# Mutating a minibinder against a DUF3024 domain-containing protein

The target is a DUF3024 domain-containing protein from Bacillales.

Target sequence: MRVSVRLRHEIVGNQLTLAEERPTAKRNEWDRVDIVQFRLESQKWKVYAKIEDNKWSFVEVISPSEDFEQQLEWVEMDQEGLFWKS

Starting binder: FARRFEEFSEEELLEEIEEYKEEIREFIARLRAGDPEISPQQAKAYYYLRKRLLDDLKAESKDKEAIEEAQRVLDEFKEALDEFLAQ

Backbone model:
């Protein structure tokens, strides 16, 4: 059973979305799971997590910040288990 | 734990490296064309993410020539980014 992922980075408007894709049993078919969305509002990056298949929710414990690298570090640590599905 | 590109075949890794380069080249073209939807903050964030992604590819790929070419494309992105930010 394969345990492989690839990352996708998408910029649309003020939004930067990170997603993971995993291969299915079918050739050239990928299952996508959205991980996090960063929204650039008033020059600060706000961090959103997907709490349901159709809804992004602002993550209040991560204060908006100009520092994208800092925001990504918060997401990678994922202390509350909001982003990475494993 | 999620491990990027782990268990990808050599063919799959090469395809990902080619896509990596294509995506960067497309973004550079948008920067140089003056795409109004790209802000300085977005360009810097995208560069950071692409730099991190190359580290993941380097960890799994044994094709040094392909990785070196991807690195050159990332370096070109840095140059384009610096030009964009200097405007």

All structures and effects on binding described here are computed predictions, not measurements.

## 1. Positions 8 and 23

The first mutant changes F to Y at position 8, in the binder's N-terminal loop, and E to L at position 23, in helix 1. F8 lies against target S4, V5 and W30, while E23 forms a salt bridge with target R8. The mutant is predicted to lose affinity and is dropped.

The binder shifts, Y8 retains only target V5, and L23 grazes target L7 and R8. The loop's backbone hydrogen bonds also break, but neither mutation can be singled out.

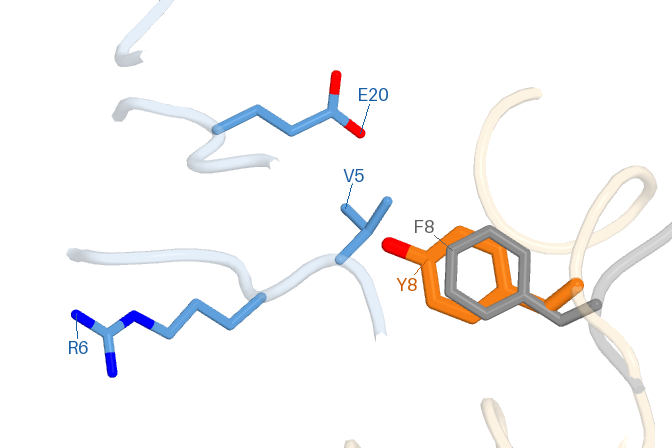
F to Y at position 8 near target V5, R6 and E20, with the old binder overlaid on the new pose (old side chain gray, new orange, target blue). Dashes in these pictures mark polar contacts in a single prediction; some don't hold up in repeat predictions, and the text doesn't count them.

## 2. Position 49

L to M at position 49 alters a helix 2 residue nestled among target H9, L16, L18 and F68. The mutant falls far short of the parent in predicted binding and is discarded.

M49 keeps those neighbors and adds target L72, while binder L53 leaves target H9. The contacts hardly explain so large a loss, though flexible methionine may fit less snugly.

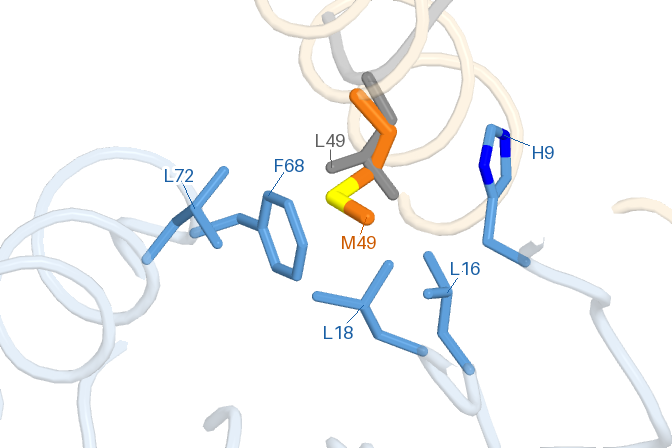
L to M at position 49 among target H9, L16, L18, F68 and L72.

## 3. Positions 16 and 23

Helix 1 receives E to D at positions 16 and 23, whose glutamates pair with target R6 and R8, respectively. The result is a much looser predicted binder, so the parent stays.

Both salt bridges vanish, along with backbone bonds from the binder's loop. Aspartate keeps the charge but is one carbon shorter, so reach may be lacking at either site.

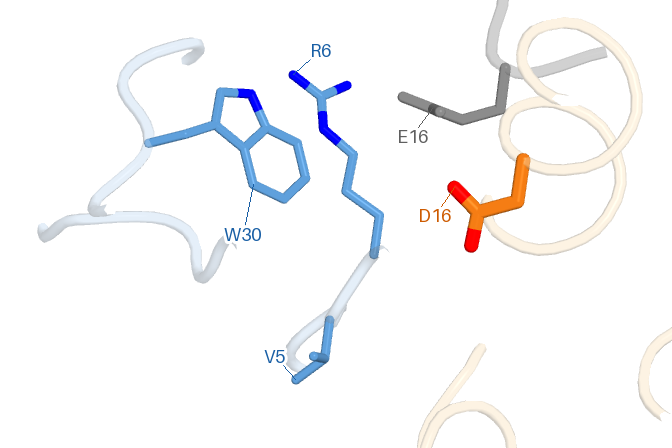
E to D at position 16 near target V5, R6 and W30.

## 4. Positions 6 and 49

E to L at position 6 accompanies L to Y at position 49. Loop residue E6 makes a backbone hydrogen bond to target S4, and L49 occupies the largely hydrophobic patch around target L18. The pair leaves modelled binding about level and is not adopted.

L6 only brushes target S4. Y49 loses target F68 but keeps L16 and L18 and hydrogen-bonds to H9, suggesting that a ring can be accommodated.

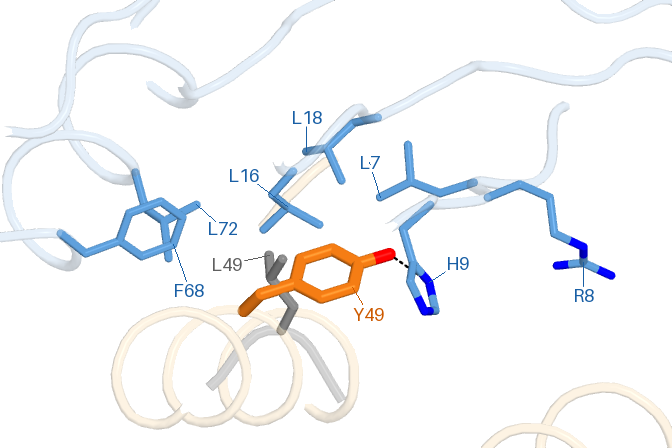
L to Y at position 49 near target H9, L16, L18 and F68.

## 5. Positions 7 and 12

This mutant has E to P at position 7 and E to D at position 12. E7, in the loop, hydrogen-bonds to the backbone of target V3, and E12, in helix 1, pairs with target R2. The predicted interface is likely worse, and the parent is retained.

D12 keeps the salt bridge and bonds to target S4, but P7 finds no lasting partner. Rigid proline may disturb the loop, which loses backbone bonds to target S4 and V5, although its effect is not isolated.

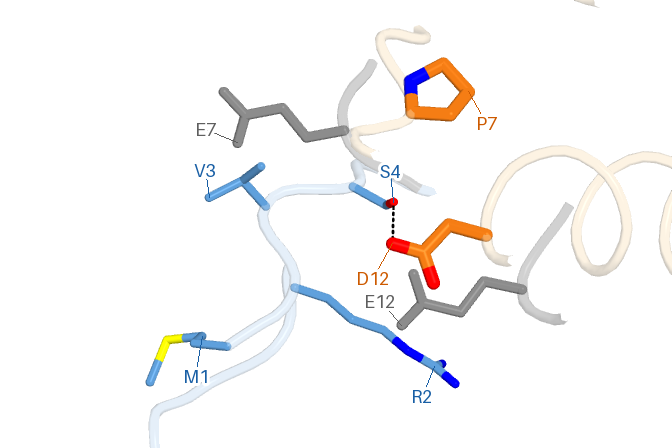
E to P at position 7 and E to D at position 12 beside target R2, V3 and S4.

## 6. Position 3

R to F at position 3 replaces a loop residue that only skims target V3 and V5. Predicted binding appears diminished, and the mutation is set aside.

F3 settles against target R2, which loses its salt bridge to binder E12. The ring may be trading a useful charge pair for modest packing.

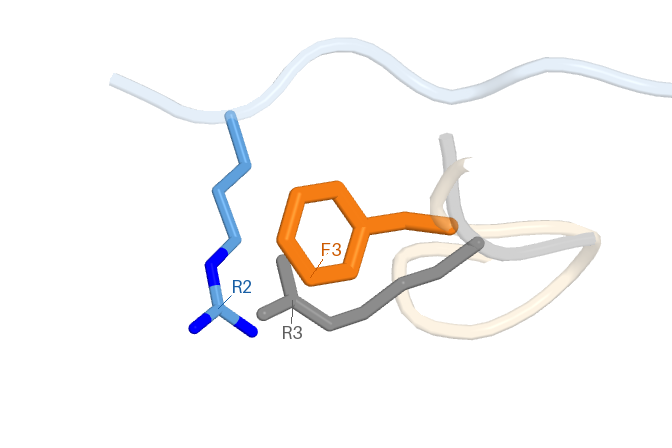
R to F at position 3 beside target R2.

## 7. Position 49

L to I at position 49 reshapes the side chain that meets target H9, L16, L18 and F68. This mutant is expected to lose much affinity and is not kept.

Both I49 and binder L53 lose target H9, and binder Y48 loses target L72. Branching next to the backbone probably suits this helical site poorly, despite unchanged size.

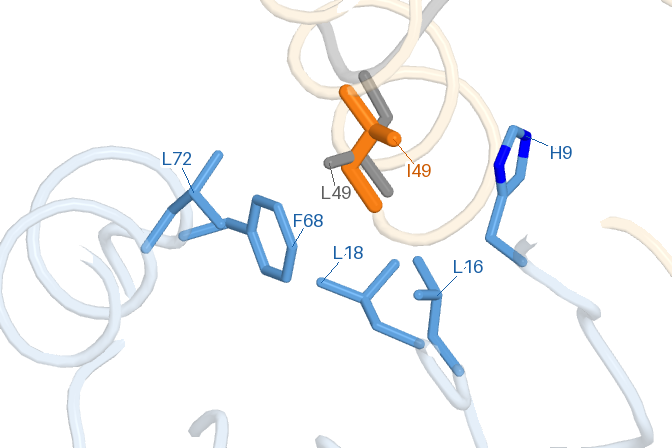
L to I at position 49 among target H9, L16, L18, F68 and L72.

## 8. Position 52

R to L at position 52, in helix 2, replaces the salt-bridge partner of target E76. In the prediction the mutant performs like the parent, which stays in place.

L52 makes only glancing contact with target L72. The bridge apparently contributes little, perhaps because water competes for both charges.

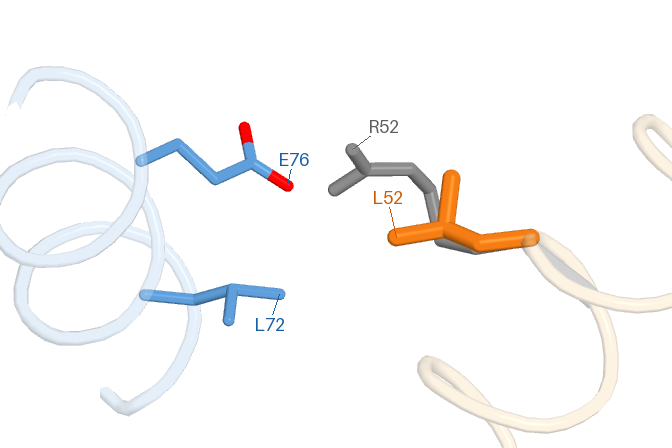
R to L at position 52 near target L72 and E76.

## 9. Positions 7 and 49

E to N at position 7 is combined with L to Y at position 49. E7 bonds to the backbone of target V3, and L49 sits in the target's hydrophobic patch. The result is predicted to bind more loosely and is dropped.

N7 rests on target R2, Y49 meets target L7, H9 and L18, and the loop loses backbone bonds. Since mutant 4 tolerates Y49, suspicion falls tentatively on position 7.

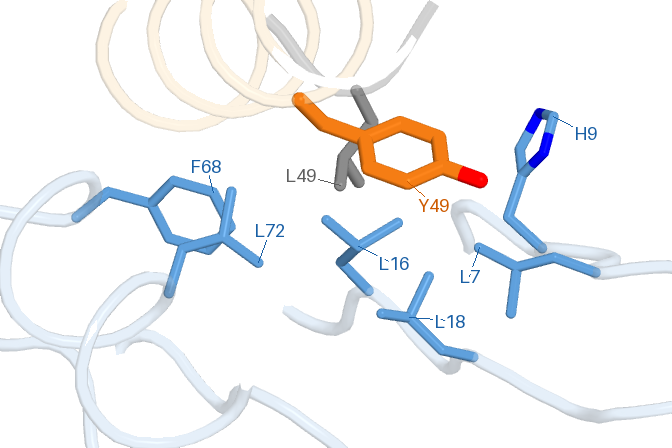
L to Y at position 49 near target L7, H9 and L18.

## 10. Positions 23 and 45

E to L at position 23 comes with A to S at position 45, in helix 2. E23 pairs with target R8, and A45 tucks against target W45 and F68. The pair makes the modelled binder far less sticky, so neither is kept.

The pose moves, and L23 merely leans on target R8. S45 keeps both aromatic neighbors, where a hydroxyl may be poorly satisfied, but its share of the loss is unknown.

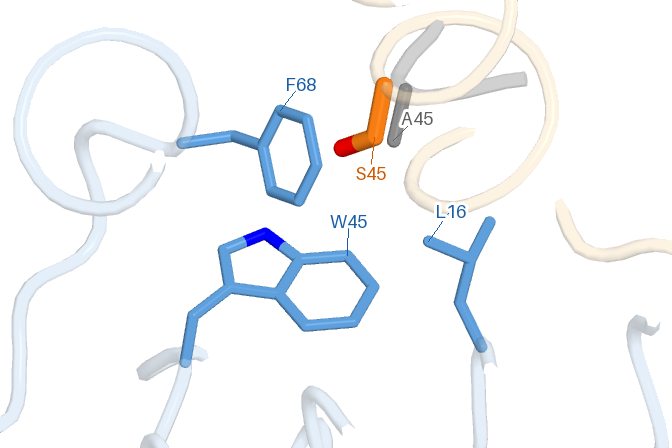
A to S at position 45 near target L16, W45 and F68.

## 11. Position 4

R to K at position 4 exchanges a loop residue lying against target L7. The predicted interface is likely as good as the parent's, and the parent stands.

K4 makes the same contact, plausibly because both residues offer a long aliphatic stem.

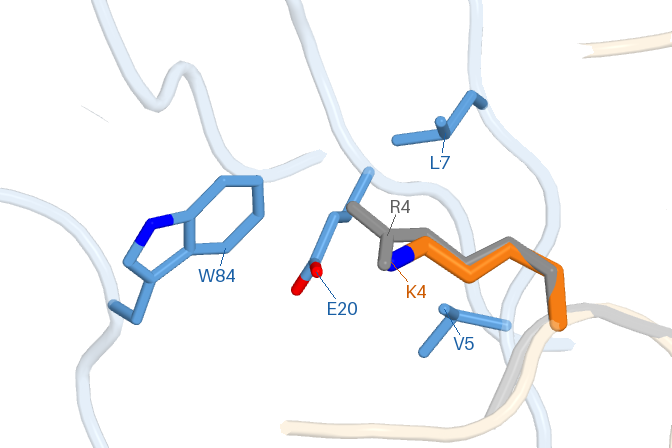
R to K at position 4 near target V5, L7, E20 and W84.

## 12. Positions 5 and 52

This mutant carries F to H at position 5 and R to K at position 52. Loop residue F5 pairs its backbone with target V5 and covers target R6, while R52 bridges to target E76. Computed binding appears weakened, and both mutations are discarded.

K52 preserves the bridge and touches target L72, whereas H5 has no stable contact. Because position 52 tolerates even leucine, the smaller, more polar histidine is the likelier cause.

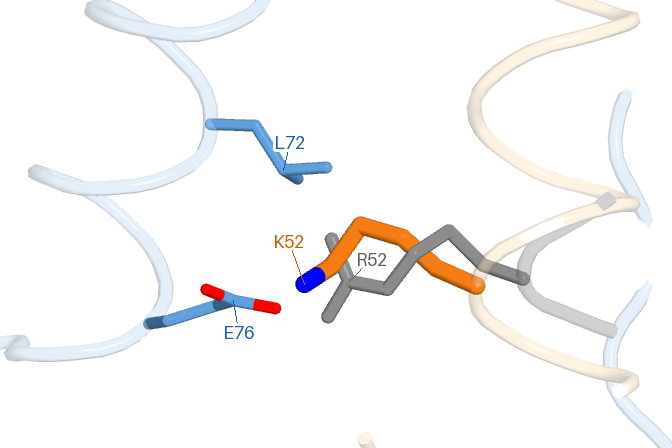
R to K at position 52 near target L72 and E76.

## 13. Position 45

A to M at position 45 enlarges the side chain facing target W45 and F68. The mutant is predicted to lose affinity and is not carried forward.

M45 additionally reaches target L16, but binder F8 leaves target V5 and W30. Extra bulk may lever the binder away from its other contacts.

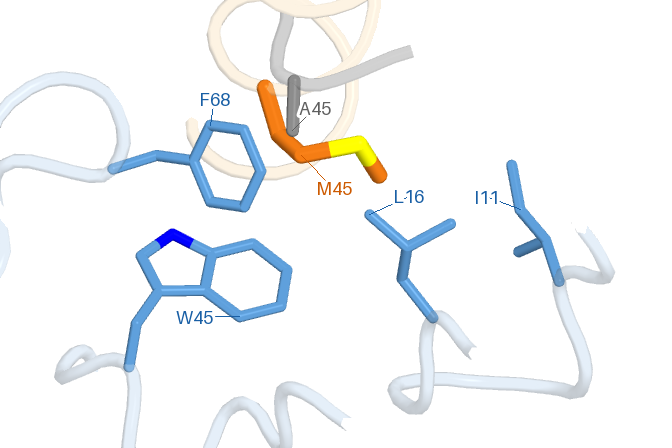
A to M at position 45 near target I11, L16, W45 and F68.

## 14. Position 27

F to Y at position 27 adds a hydroxyl to a helix 1 ring resting on target I11. The mutant outperforms the parent in predicted binding and becomes the new parent.

Y27 touches target I11 only lightly, so the contacts do not explain the gain. A more polar ring may suit a partly exposed site.

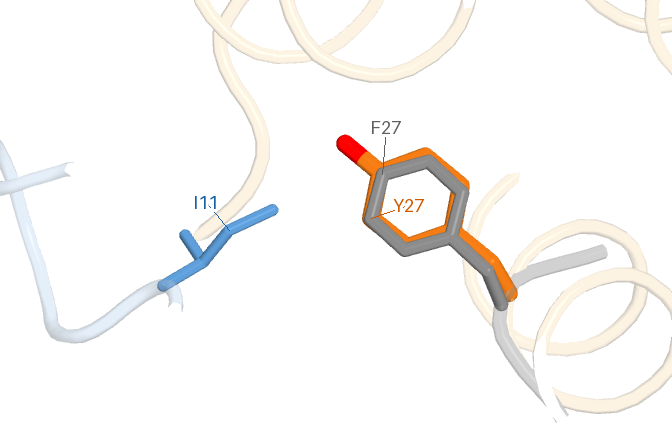
F to Y at position 27 beside target I11.

## 15. Position 4

Next is R to F at position 4. In the current parent, R4 forms a salt bridge with target E20 and lies against target W84. The result is a tighter predicted binder, and F4 joins Y27 in the parent.

F4 contacts target V5, R6, L7, E20 and W84. Its broad ring probably buries more nonpolar surface than arginine or lysine, outweighing the lost salt bridges at binder positions 4 and 12.

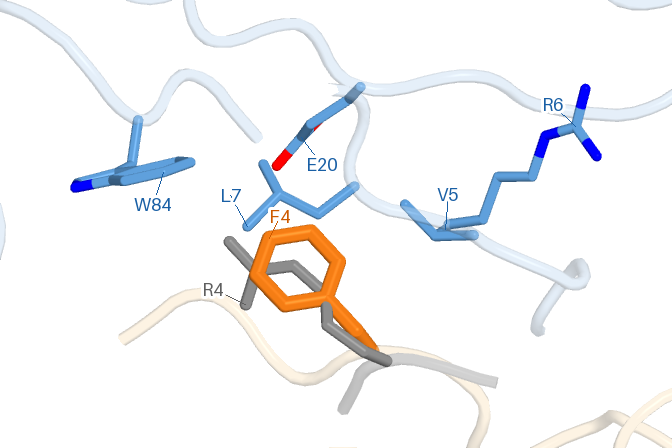
R to F at position 4 among target V5, R6, L7, E20 and W84.

## 16. Positions 5 and 6

The loop receives F to W at position 5 and E to W at position 6. F5 holds target V5 and R6, and E6 now pairs with target R2. Together these render the modelled binder much less sticky, and the parent is unchanged.

W5 loses the backbone bond and scarcely reaches target V5, while W6 lies on target R6. Two adjacent bulky rings may prevent the loop from lying along the target.

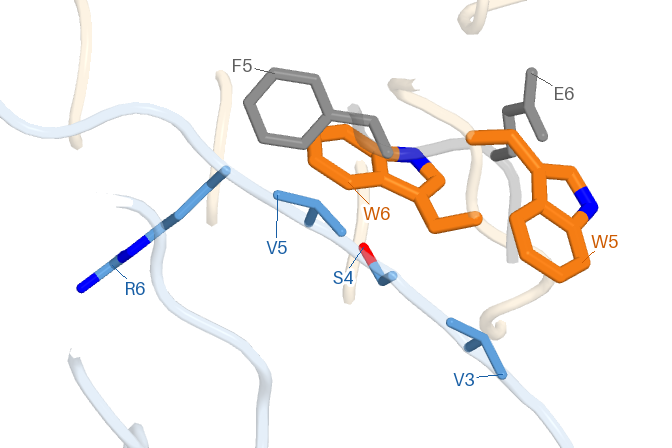
F to W at position 5 and E to W at position 6 near target V3, S4, V5 and R6, with the old binder overlaid on the new pose.

## 17. Positions 6 and 49

E to A at position 6 is paired with L to H at position 49. E6 bridges to target R2, and L49 contacts target H9, L18, F68 and L72. The predicted interface is likely far worse, and the mutant is abandoned.

Its placement on the target is too uncertain for contacts to be read. Polar histidine may suit the hydrophobic patch badly, but A6 could also contribute.

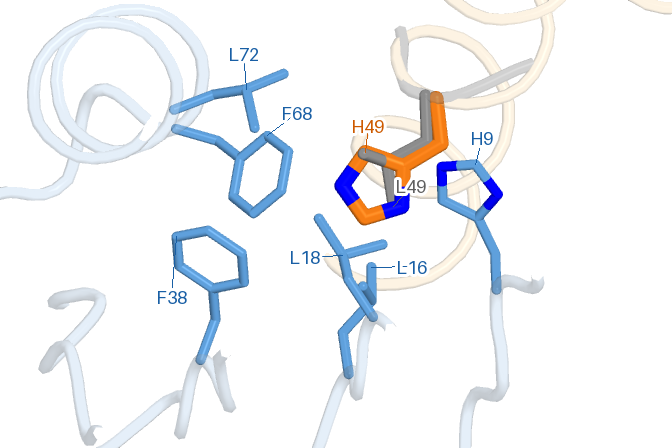
L to H at position 49 near target H9, L16, L18, F68 and L72.

## 18. Positions 23 and 42

This mutant has E to N at position 23 and Q to V at position 42. E23 pairs with target R8, while Q42, in helix 2, touches target I11 and bonds to the backbone of target G13. Predicted binding appears enhanced, and both mutations enter the parent.

V42 rests against target N14, N23 has no persistent partner, and binder E19 loses its bridge to target R6. The contacts do not account for the gain, and neither mutation can claim it alone, but the bridge from position 23 seems dispensable here.

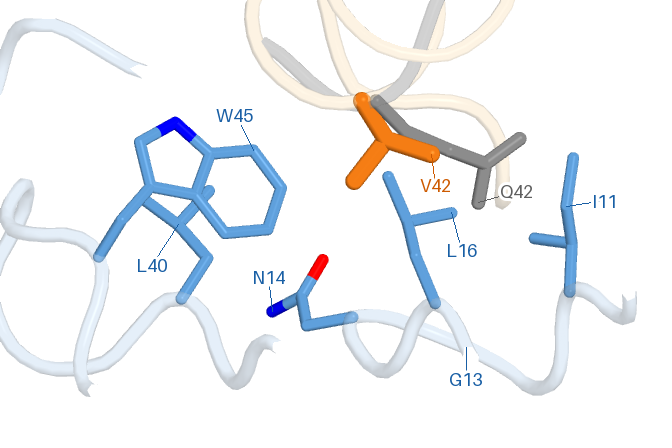
Q to V at position 42 near target I11, G13 and N14.

## 19. Position 49

L to Y at position 49 is made alone, where L49 now meets target H9, L16, L18, F68 and L72. The mutant is expected to keep roughly the parent's affinity, and leucine is retained.

Y49 exchanges target L16 and F68 for L7. Binder F5 loses its hold as binder F1 gains target L7, L18 and L72, so the changes may cancel.

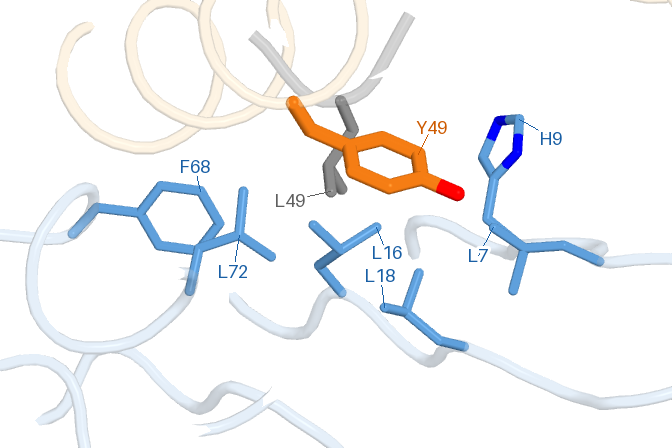
L to Y at position 49 near target L7, H9, L18 and L72.

## The final design and what the target favors

The best design is mutant 18, with R to F at position 4, E to N at position 23, F to Y at position 27 and Q to V at position 42. Its interface is confidently modelled, and it is predicted to bind far better than the starting design.

Final binder: FARFFEEFSEEELLEEIEEYKENIREYIARLRAGDPEISPQVAKAYYYLRKRLLDDLKAESKDKEAIEEAQRVLDEFKEALDEFLAQ

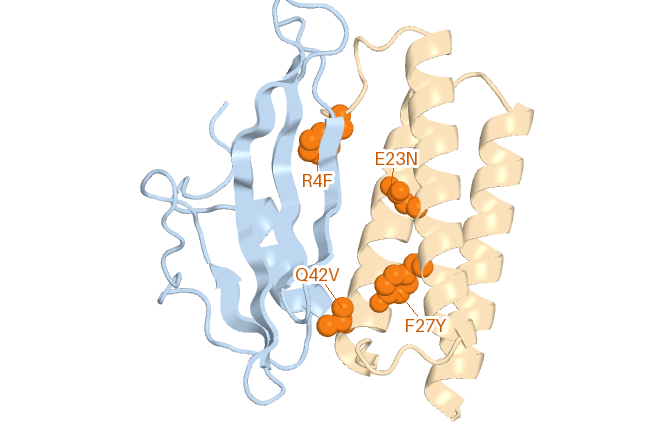
The final complex, with the target pale blue, the binder pale orange and side chains that differ from the start as orange spheres.

The predictions favor a binder that lays helix 2 on the target's hydrophobic patch. Binder position 49 suits leucine and tolerates tyrosine, position 45 suits a small alanine against target W45 and F68, and binder Y48 covers target F68, E69 and L72. In the binder's loop, phenylalanines at positions 4, 5 and 8 pack along target S4 to L7, with F4 also reaching target W84. Tyrosine is favored at position 27, as is N23 together with V42. Binder E16 and E19 complement target R6 and R8, whereas the salt bridge from position 52 appears optional.

The predictions disfavor methionine or isoleucine at binder position 49, methionine at 45 and phenylalanine at 3. On evidence from double mutants only, they also caution against replacing F5, E7 or F8, shortening both E16 and E23 to aspartate, and placing leucine at 23, serine at 45 or histidine at 49.